Scientist: The target is the transcription regulator PadR N-terminal domain-containing protein from Cuniculiplasma.

Target sequence: MKGGMLNYWIMRNISEGPLKGADIIKEMSRKSNGRWRPSPGSVYPALSHMEEKGFVKRDNDGRYSITEEGRNEMKKYDDMVKNLIGTENVNDILEETTANLTYIIETFDYSRFDPSKINDMKTKIMVVLEKIKESED

Starting minibinder sequence: SSELTDEEEKKLFEEYGDDVEEALEMFLNIVENNVPNEELGKMLLSMSDDELWKFLNVLYFFAEKKGDDYAQIIGFAVIQILEEREKQQ

Predicted complex (target, then binder):
Amino acid sequence: MKGGMLNYWIMRNISEGPLKGADIIKEMSRKSNGRWRPSPGSVYPALSHMEEKGFVKRDNDGRYSITEEGRNEMKKYDDMVKNLIGTENVNDILEETTANLTYIIETFDYSRFDPSKINDMKTKIMVVLEKIKESED
Amino acid sequence: SSELTDEEEKKLFEEYGDDVEEALEMFLNIVENNVPNEELGKMLLSMSDDELWKFLNVLYFFAEKKGDDYAQIIGFAVIQILEEREKQQ
Repeated sequence: MKGGMLNYWIMRNISEGPLKGADIIKEMSRKSNGRWRPSPGSVYPALSHMEEKGFVKRDNDGRYSITEEGRNEMKKYDDMVKNLIGTENVNDILEETTANLTYIIETFDYSRFDPSKINDMKTKIMVVLEKIKESED
Repeated sequence: SSELTDEEEKKLFEEYGDDVEEALEMFLNIVENNVPNEELGKMLLSMSDDELWKFLNVLYFFAEKKGDDYAQIIGFAVIQILEEREKQQ
């Protein structure tokens, strides 16, 4: 928990590819437009601590990369976010819903489906259509 | 409570500038009014990048200086939103 936001953001920066400590600081400053500039005095101890825990590793050329254990730790934080604010975004929900509807359309057999669940789905689709109609010009 | 003493507020503004005052009031309001998670998510997604960075400074202060776990989790959410927007640019 202590230092969790800094550790999380460092791990996200290096998960796209290995970076030297100075480049991590530069990227974080660039991304925040200078609003959040972690100092070498905070970043290097965080990297050392994460290396001790096995979340990051330092290569021969001095670049830090994320380990599989680090990715698993990052996933724990991602799950906390999902539990806080729900799904990742509305478009992901729309894509998953659309895929499920496509499957139902392609495999539809009224005798295989529970009638009460079909009626519940039908009702919810009607409400969604009404909300879409209300939002259109 | 999540209230700041006058000295804590002074430290916050000394570290991050006076322009985080609105972000501070937003965080305190979220806590005081027990803003539901769904509403919180909508609020965060509606904020500009500049607003989110100011908010992240406040969240970091509460998480690190006051041990506020709720602020830390919201901070993870803000970081995710900002990184997703970066990829889309």

All structures and effects on binding here are computed, and none has been tested experimentally.

The first round is Q72→E. The binder's Q72 lies against the target's M1 and hydrogen-bonds to the backbone of G4. What happens?

Colleague: Predicted binding is about the same, so the starting design remains the template. Glutamate keeps the M1 contact but loses the hydrogen bond, which seems dispensable here.

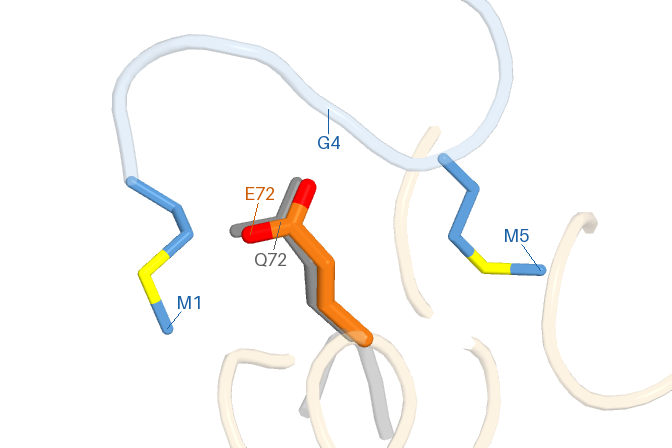
Q72→E near the target's M1, G4 and M5, with the old side chain gray, the new one orange and target residues blue. These views use one predicted model apiece and draw its polar contacts as dashes; a bond that most other predictions lack is treated as absent in the text.

Scientist: What about F76→L? That ring, on binder helix 5, sits among the target's G4, M5, Y8 and Y77.

Colleague: It ranks level with the template. Leucine loses G4 but still meets M5, Y8 and Y77, suggesting that a smaller hydrophobic side chain can serve this patch.

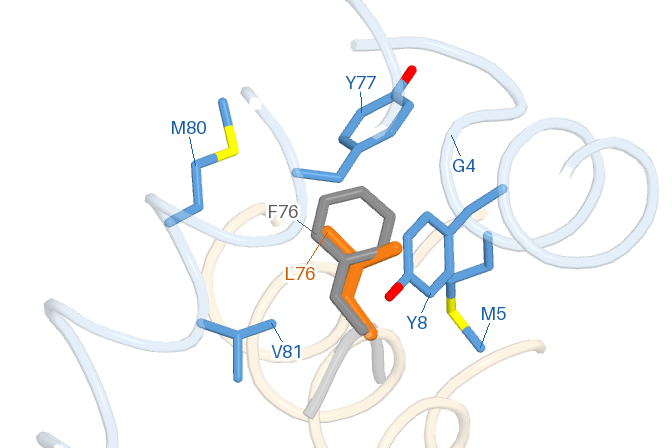
F76→L among the target's G4, M5, Y8, Y77, M80 and V81.

Scientist: Next is L59→F + I79→V + E86→K. The binder's L59 grazes the target's M5, I79 rests against Y8 and W9, and E86 forms a salt bridge with R30.

Colleague: Predicted binding is far weaker. F59 and V79 keep the same partners, while K86 touches the target's K31 and puts a positive charge beside R30. Repulsion replacing attraction is a plausible cause, but the three mutations aren't tested separately.

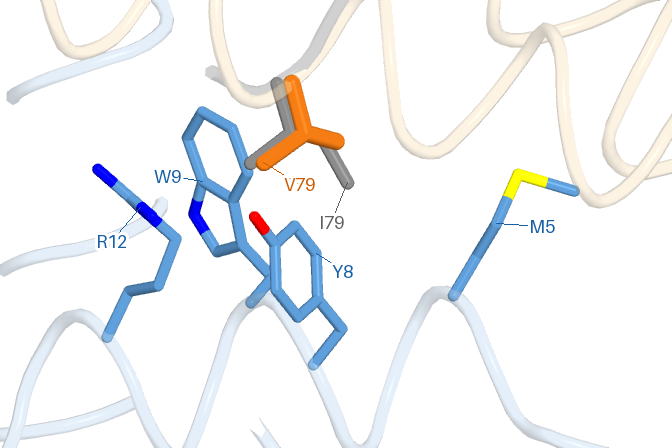
I79→V beside the target's M5, Y8, W9 and R12.

Scientist: And Y60→N, on helix 4? The tyrosine leans on the target's M5 and W36.

Colleague: There is little change in rank. Asparagine retains M5 and loses W36, while the binder's E64 and Q72 pick up contacts with the target's K2 and M5. Those adjustments may offset the missing ring.

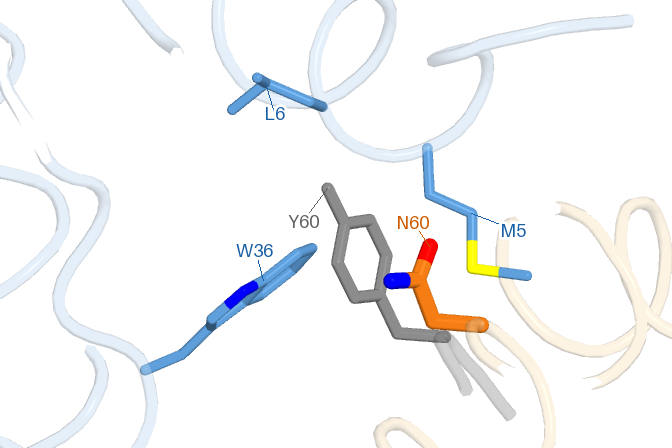
Y60→N near the target's M5, L6 and W36.

Scientist: How does L40→K + F76→I + K87→R fare? The binder's L40 contacts the target's L84, F76 fills the patch around M5 and Y8, and K87 sits near the similarly charged R12.

Colleague: It scores about even with the template. K40 only brushes the target's I85, and R87 finds no lasting partner. I76 meets M5, Y8, Y77 and V81, again consistent with hydrophobic character mattering more there than exact shape.

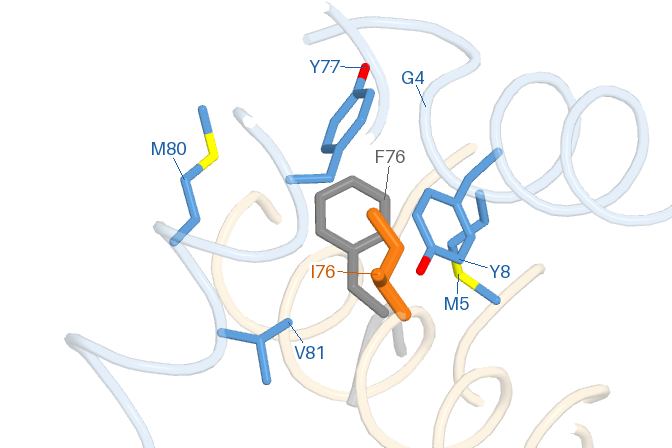
F76→I among the target's G4, M5, Y8, Y77, M80 and V81.

Scientist: Then F76→E, replacing the same ring against the target's G4, M5, Y8 and Y77?

Colleague: That ranks far worse. Glutamate keeps only Y77, and the binder's N37 and I73 lose interactions with the target's L84. Since leucine and isoleucine are tolerated, the likely problem is a charge in a greasy patch, where it sheds water without gaining a countercharge.

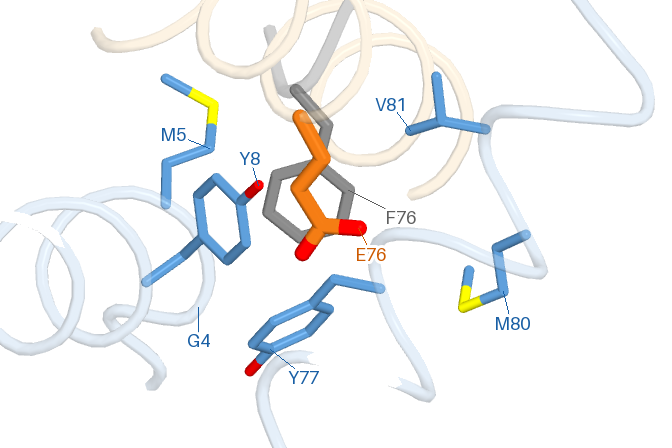
F76→E among the target's G4, M5, Y8, Y77, M80 and V81.

Scientist: Now E83→D, further along helix 5. The glutamate lies against the target's R12 and forms a salt bridge with K31.

Colleague: Predicted binding is stronger, and this becomes the template. Aspartate forms a salt bridge with R12, though it also sits near the target's negative E16. The binder's W53 gains a hydrogen bond to the backbone of the target's K31 while losing contact with W9. The shorter side chain probably places its charge better for R12.

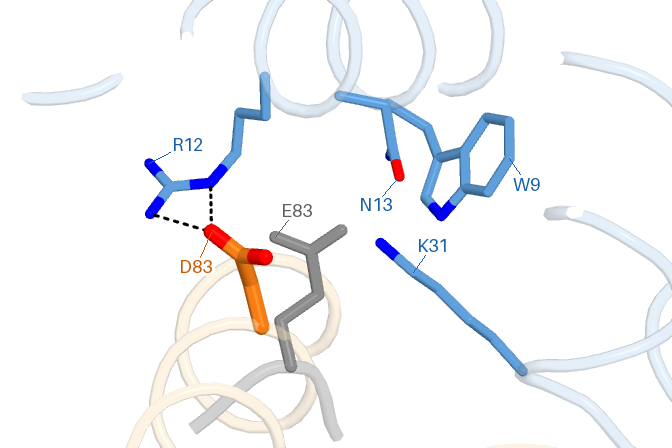
E83→D beside the target's W9, R12, N13 and K31.

Scientist: What about L56→N + Q80→Y + E86→F? The binder's L56 touches the target's M5 and W36, and Q80 hydrogen-bonds to Y8 and D78. E86 now pairs with R30 and K31 but lies near the like-charged E27.

Colleague: It scores above the template, so all three carry forward with D83. N56 hydrogen-bonds to the target's W9, Y80 lies against R12, D78 and V81, and F86 rests on K31. The binder's W53 and L82 also gain contact with W9. Broader packing and a fuller grip on W9 may outweigh the lost polar interactions, though no single mutation can take the credit.

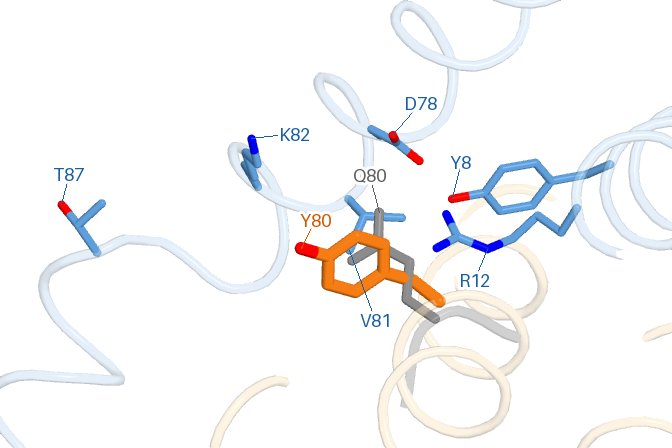
Q80→Y near the target's Y8, R12, D78, V81, K82 and T87.

Scientist: Over on helix 3, L45 only skims the target's I85 and I93. What does L45→H do?

Colleague: The ranking hardly moves, and the template stays. Histidine reaches the target's E88, but the binder's D83 and E84 lose salt bridges to the target's K31 and R12. Gains and losses may cancel.

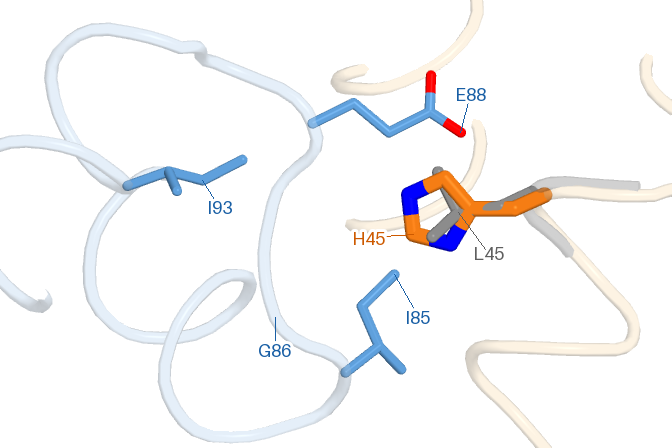
L45→H near the target's I85, G86, E88 and I93.

Scientist: Next comes Y16→L + Y60→I + D83→A. The binder's Y16 grazes the target's W36, and Y60 contacts M5 and W36. In this template, D83 bridges to both R12 and K31, with E16 nearby.

Colleague: Predicted binding is weaker. L16 has no stable contact, I60 keeps both partners, and A83 touches R12 but cannot form salt bridges. Losing that charge fits the earlier benefit of aspartate, although the other mutations may contribute.

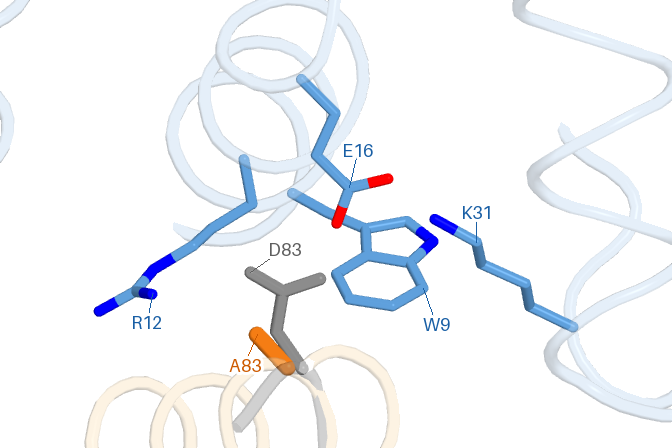
D83→A beside the target's W9, R12, E16 and K31.

Scientist: And N37→F? This helix 3 asparagine sits against the target's L84.

Colleague: It scores on a par with the template. Phenylalanine touches L84 while the binder's L40 loses that contact, so the ring seems merely to take over from its neighbour.

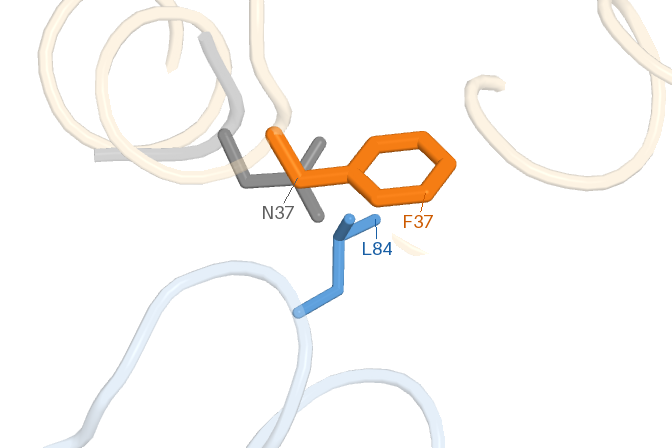
N37→F beside the target's L84.

Scientist: What happens with D19→Y + W53→M + F86→L? The binder's D19 forms a salt bridge with the target's R35. W53 nestles among W9, K31, S32, R35 and W36, and F86 lies on K31.

Colleague: The design ranks worse. Y19 touches R35 without the charge pairing, M53 keeps the tryptophan's partners except K31, and L86 still meets K31. The missing salt bridge or the loss of broad aromatic surfaces could be responsible, and this round cannot separate them.

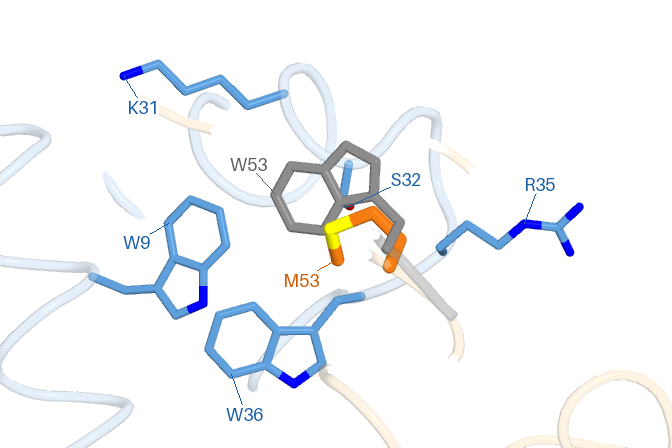
W53→M among the target's W9, K31, S32, R35 and W36.

Scientist: The binder's D69 hydrogen-bonds to the backbone of the target's M1. How about D69→N?

Colleague: Predicted binding is essentially unchanged. Asparagine makes only a glancing contact with M1. A bond to the end of a chain, which is often mobile, may be worth little.

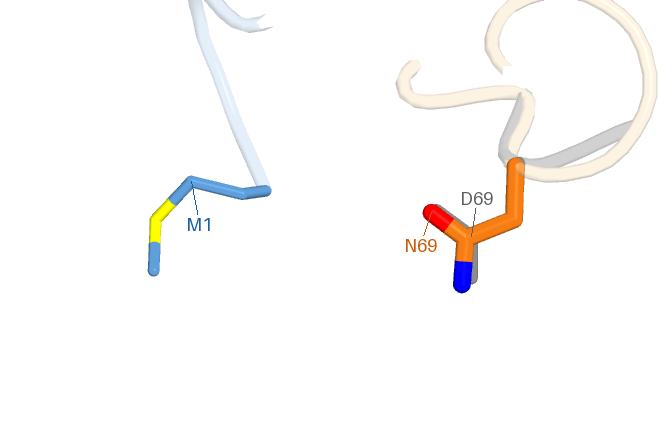
D69→N beside the target's M1.

Scientist: And I73→V on helix 5, where the isoleucine now just brushes the target's L84?

Colleague: It ranks about the same. Valine brushes L84 too, so removing a carbon apparently costs little at such a marginal contact.

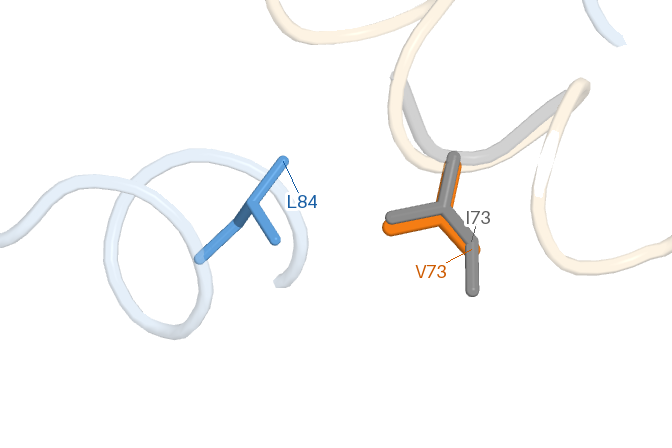
I73→V beside the target's L84.

Scientist: What of E64→M? The binder's glutamate hydrogen-bonds to the backbone of the target's G3.

Colleague: It scores neither clearly above nor below the template. Methionine has no persistent target contact, suggesting that this bond to the target's N-terminal loop is also expendable.

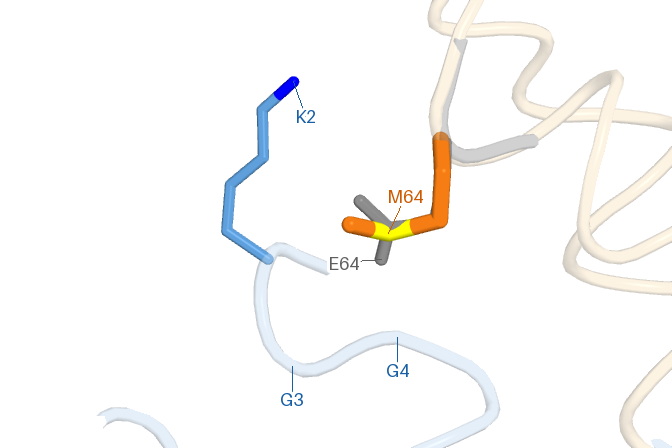
E64→M near the target's K2, G3 and G4.

Scientist: Now F76→Y. In this template the binder's phenylalanine touches the target's G4, M5, Y8, Y77 and M80.

Colleague: Predicted binding holds steady, and F76 stays. Tyrosine keeps all those partners. Its hydroxyl seems to be accommodated without adding anything, while the ring preserves the nonpolar surface that glutamate lacks.

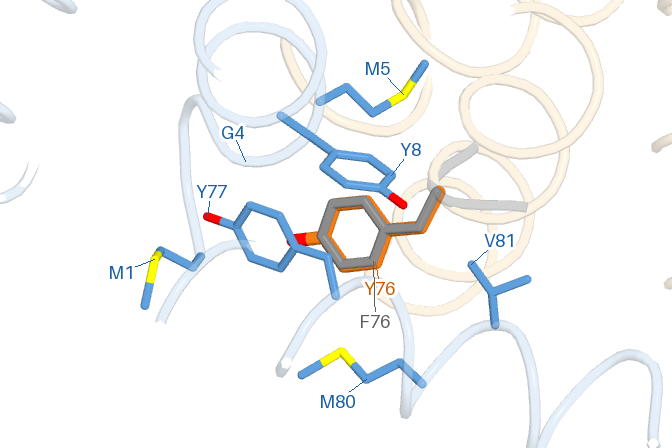
F76→Y among the target's M1, G4, M5, Y8, Y77, M80 and V81.

Scientist: How does L59→K + Q72→R + L82→A do? The binder's L59 contacts the target's M5, Q72 hydrogen-bonds to the backbones of M1 and G4, and L82 rests against W9.

Colleague: It scores far below the template. K59 still touches M5, but R72 and A82 have no lasting partners, and the binder's N56 loses its hydrogen bond to the target's W9. A looser hold on W9 and a charge beside the hydrophobic M5 are both plausible causes. Arginine may also fit poorly at 72, though glutamate is tolerated there.

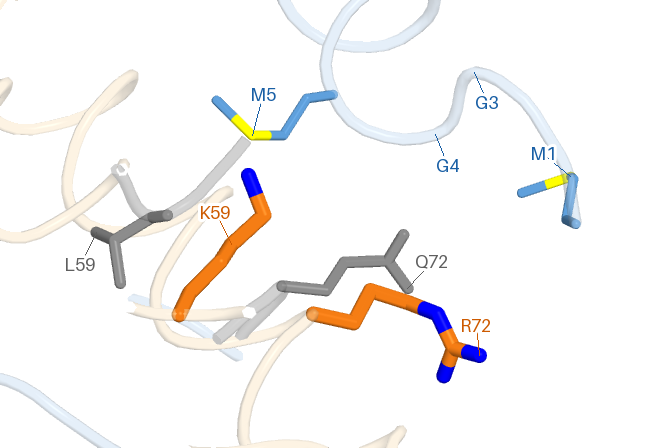
Q72→R and L59→K near the target's M1, G3, G4 and M5.

Scientist: And N37→Y, replacing the binder's asparagine against the target's L84?

Colleague: The rank is much the same. Like phenylalanine, tyrosine touches L84 while the binder's L40 loses it, which again looks like an even trade.

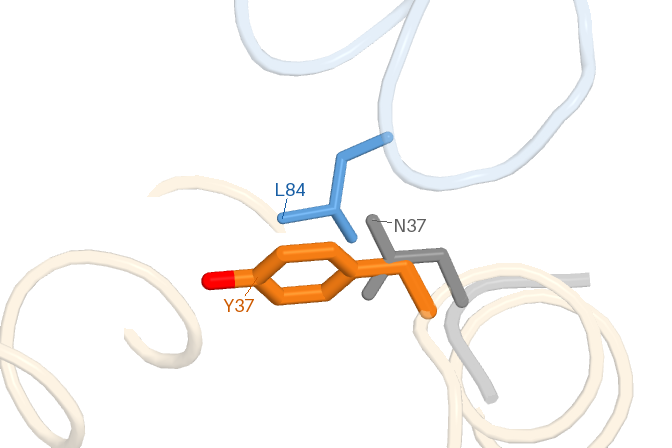
N37→Y beside the target's L84.

Scientist: Which design is best overall, and what does this target want from a binder?

Colleague: The best carries L56→N + Q80→Y + E83→D + E86→F. It ranks far better than the start, and its interface is predicted with confidence.

Final sequence: SSELTDEEEKKLFEEYGDDVEEALEMFLNIVENNVPNEELGKMLLSMSDDELWKFNNVLYFFAEKKGDDYAQIIGFAVIYILDERFKQQ

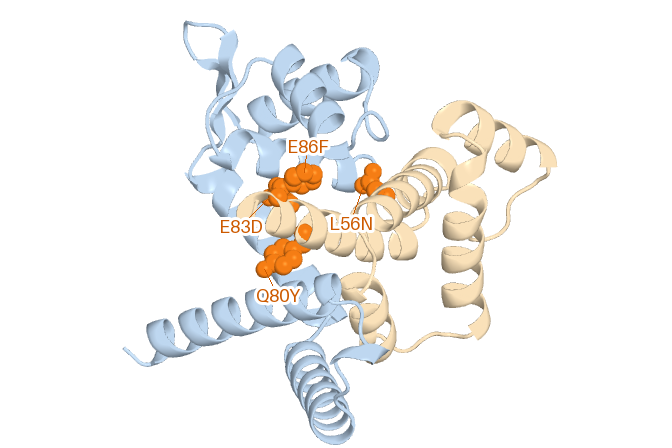
The whole final complex, with the target pale blue, the binder pale orange and side chains that differ from the start as orange spheres.

Colleague: The predictions favor an interface carried mainly by binder helices 4 and 5. Position 76 needs a largely hydrophobic side chain against the target's M5, Y8 and Y77, with phenylalanine, leucine, isoleucine and tyrosine all serving. At 83, aspartate is preferred to glutamate beside the target's R12 and K31. Those are the clearest lessons, because single mutations support them.

The other preferences rest on combined mutations. They favor N56 as a hydrogen-bond partner for the target's W9, with the binder's W53, I79 and L82 supplying nonpolar bulk around it. They also favor aromatic rings at 80 and 86, against the target's R12 and K31, and an acid at 19 facing R35. Binder positions 37, 45, 64, 69 and 73 tolerate the changes tried without clear gain.

Above all, the predictions argue against an acid at 76. More tentatively, avoid positive charge at binder positions 59, 72 and 86, removing the acid at 83, or shrinking the binder's side chains at 53, 79 and 82 around the target's W9.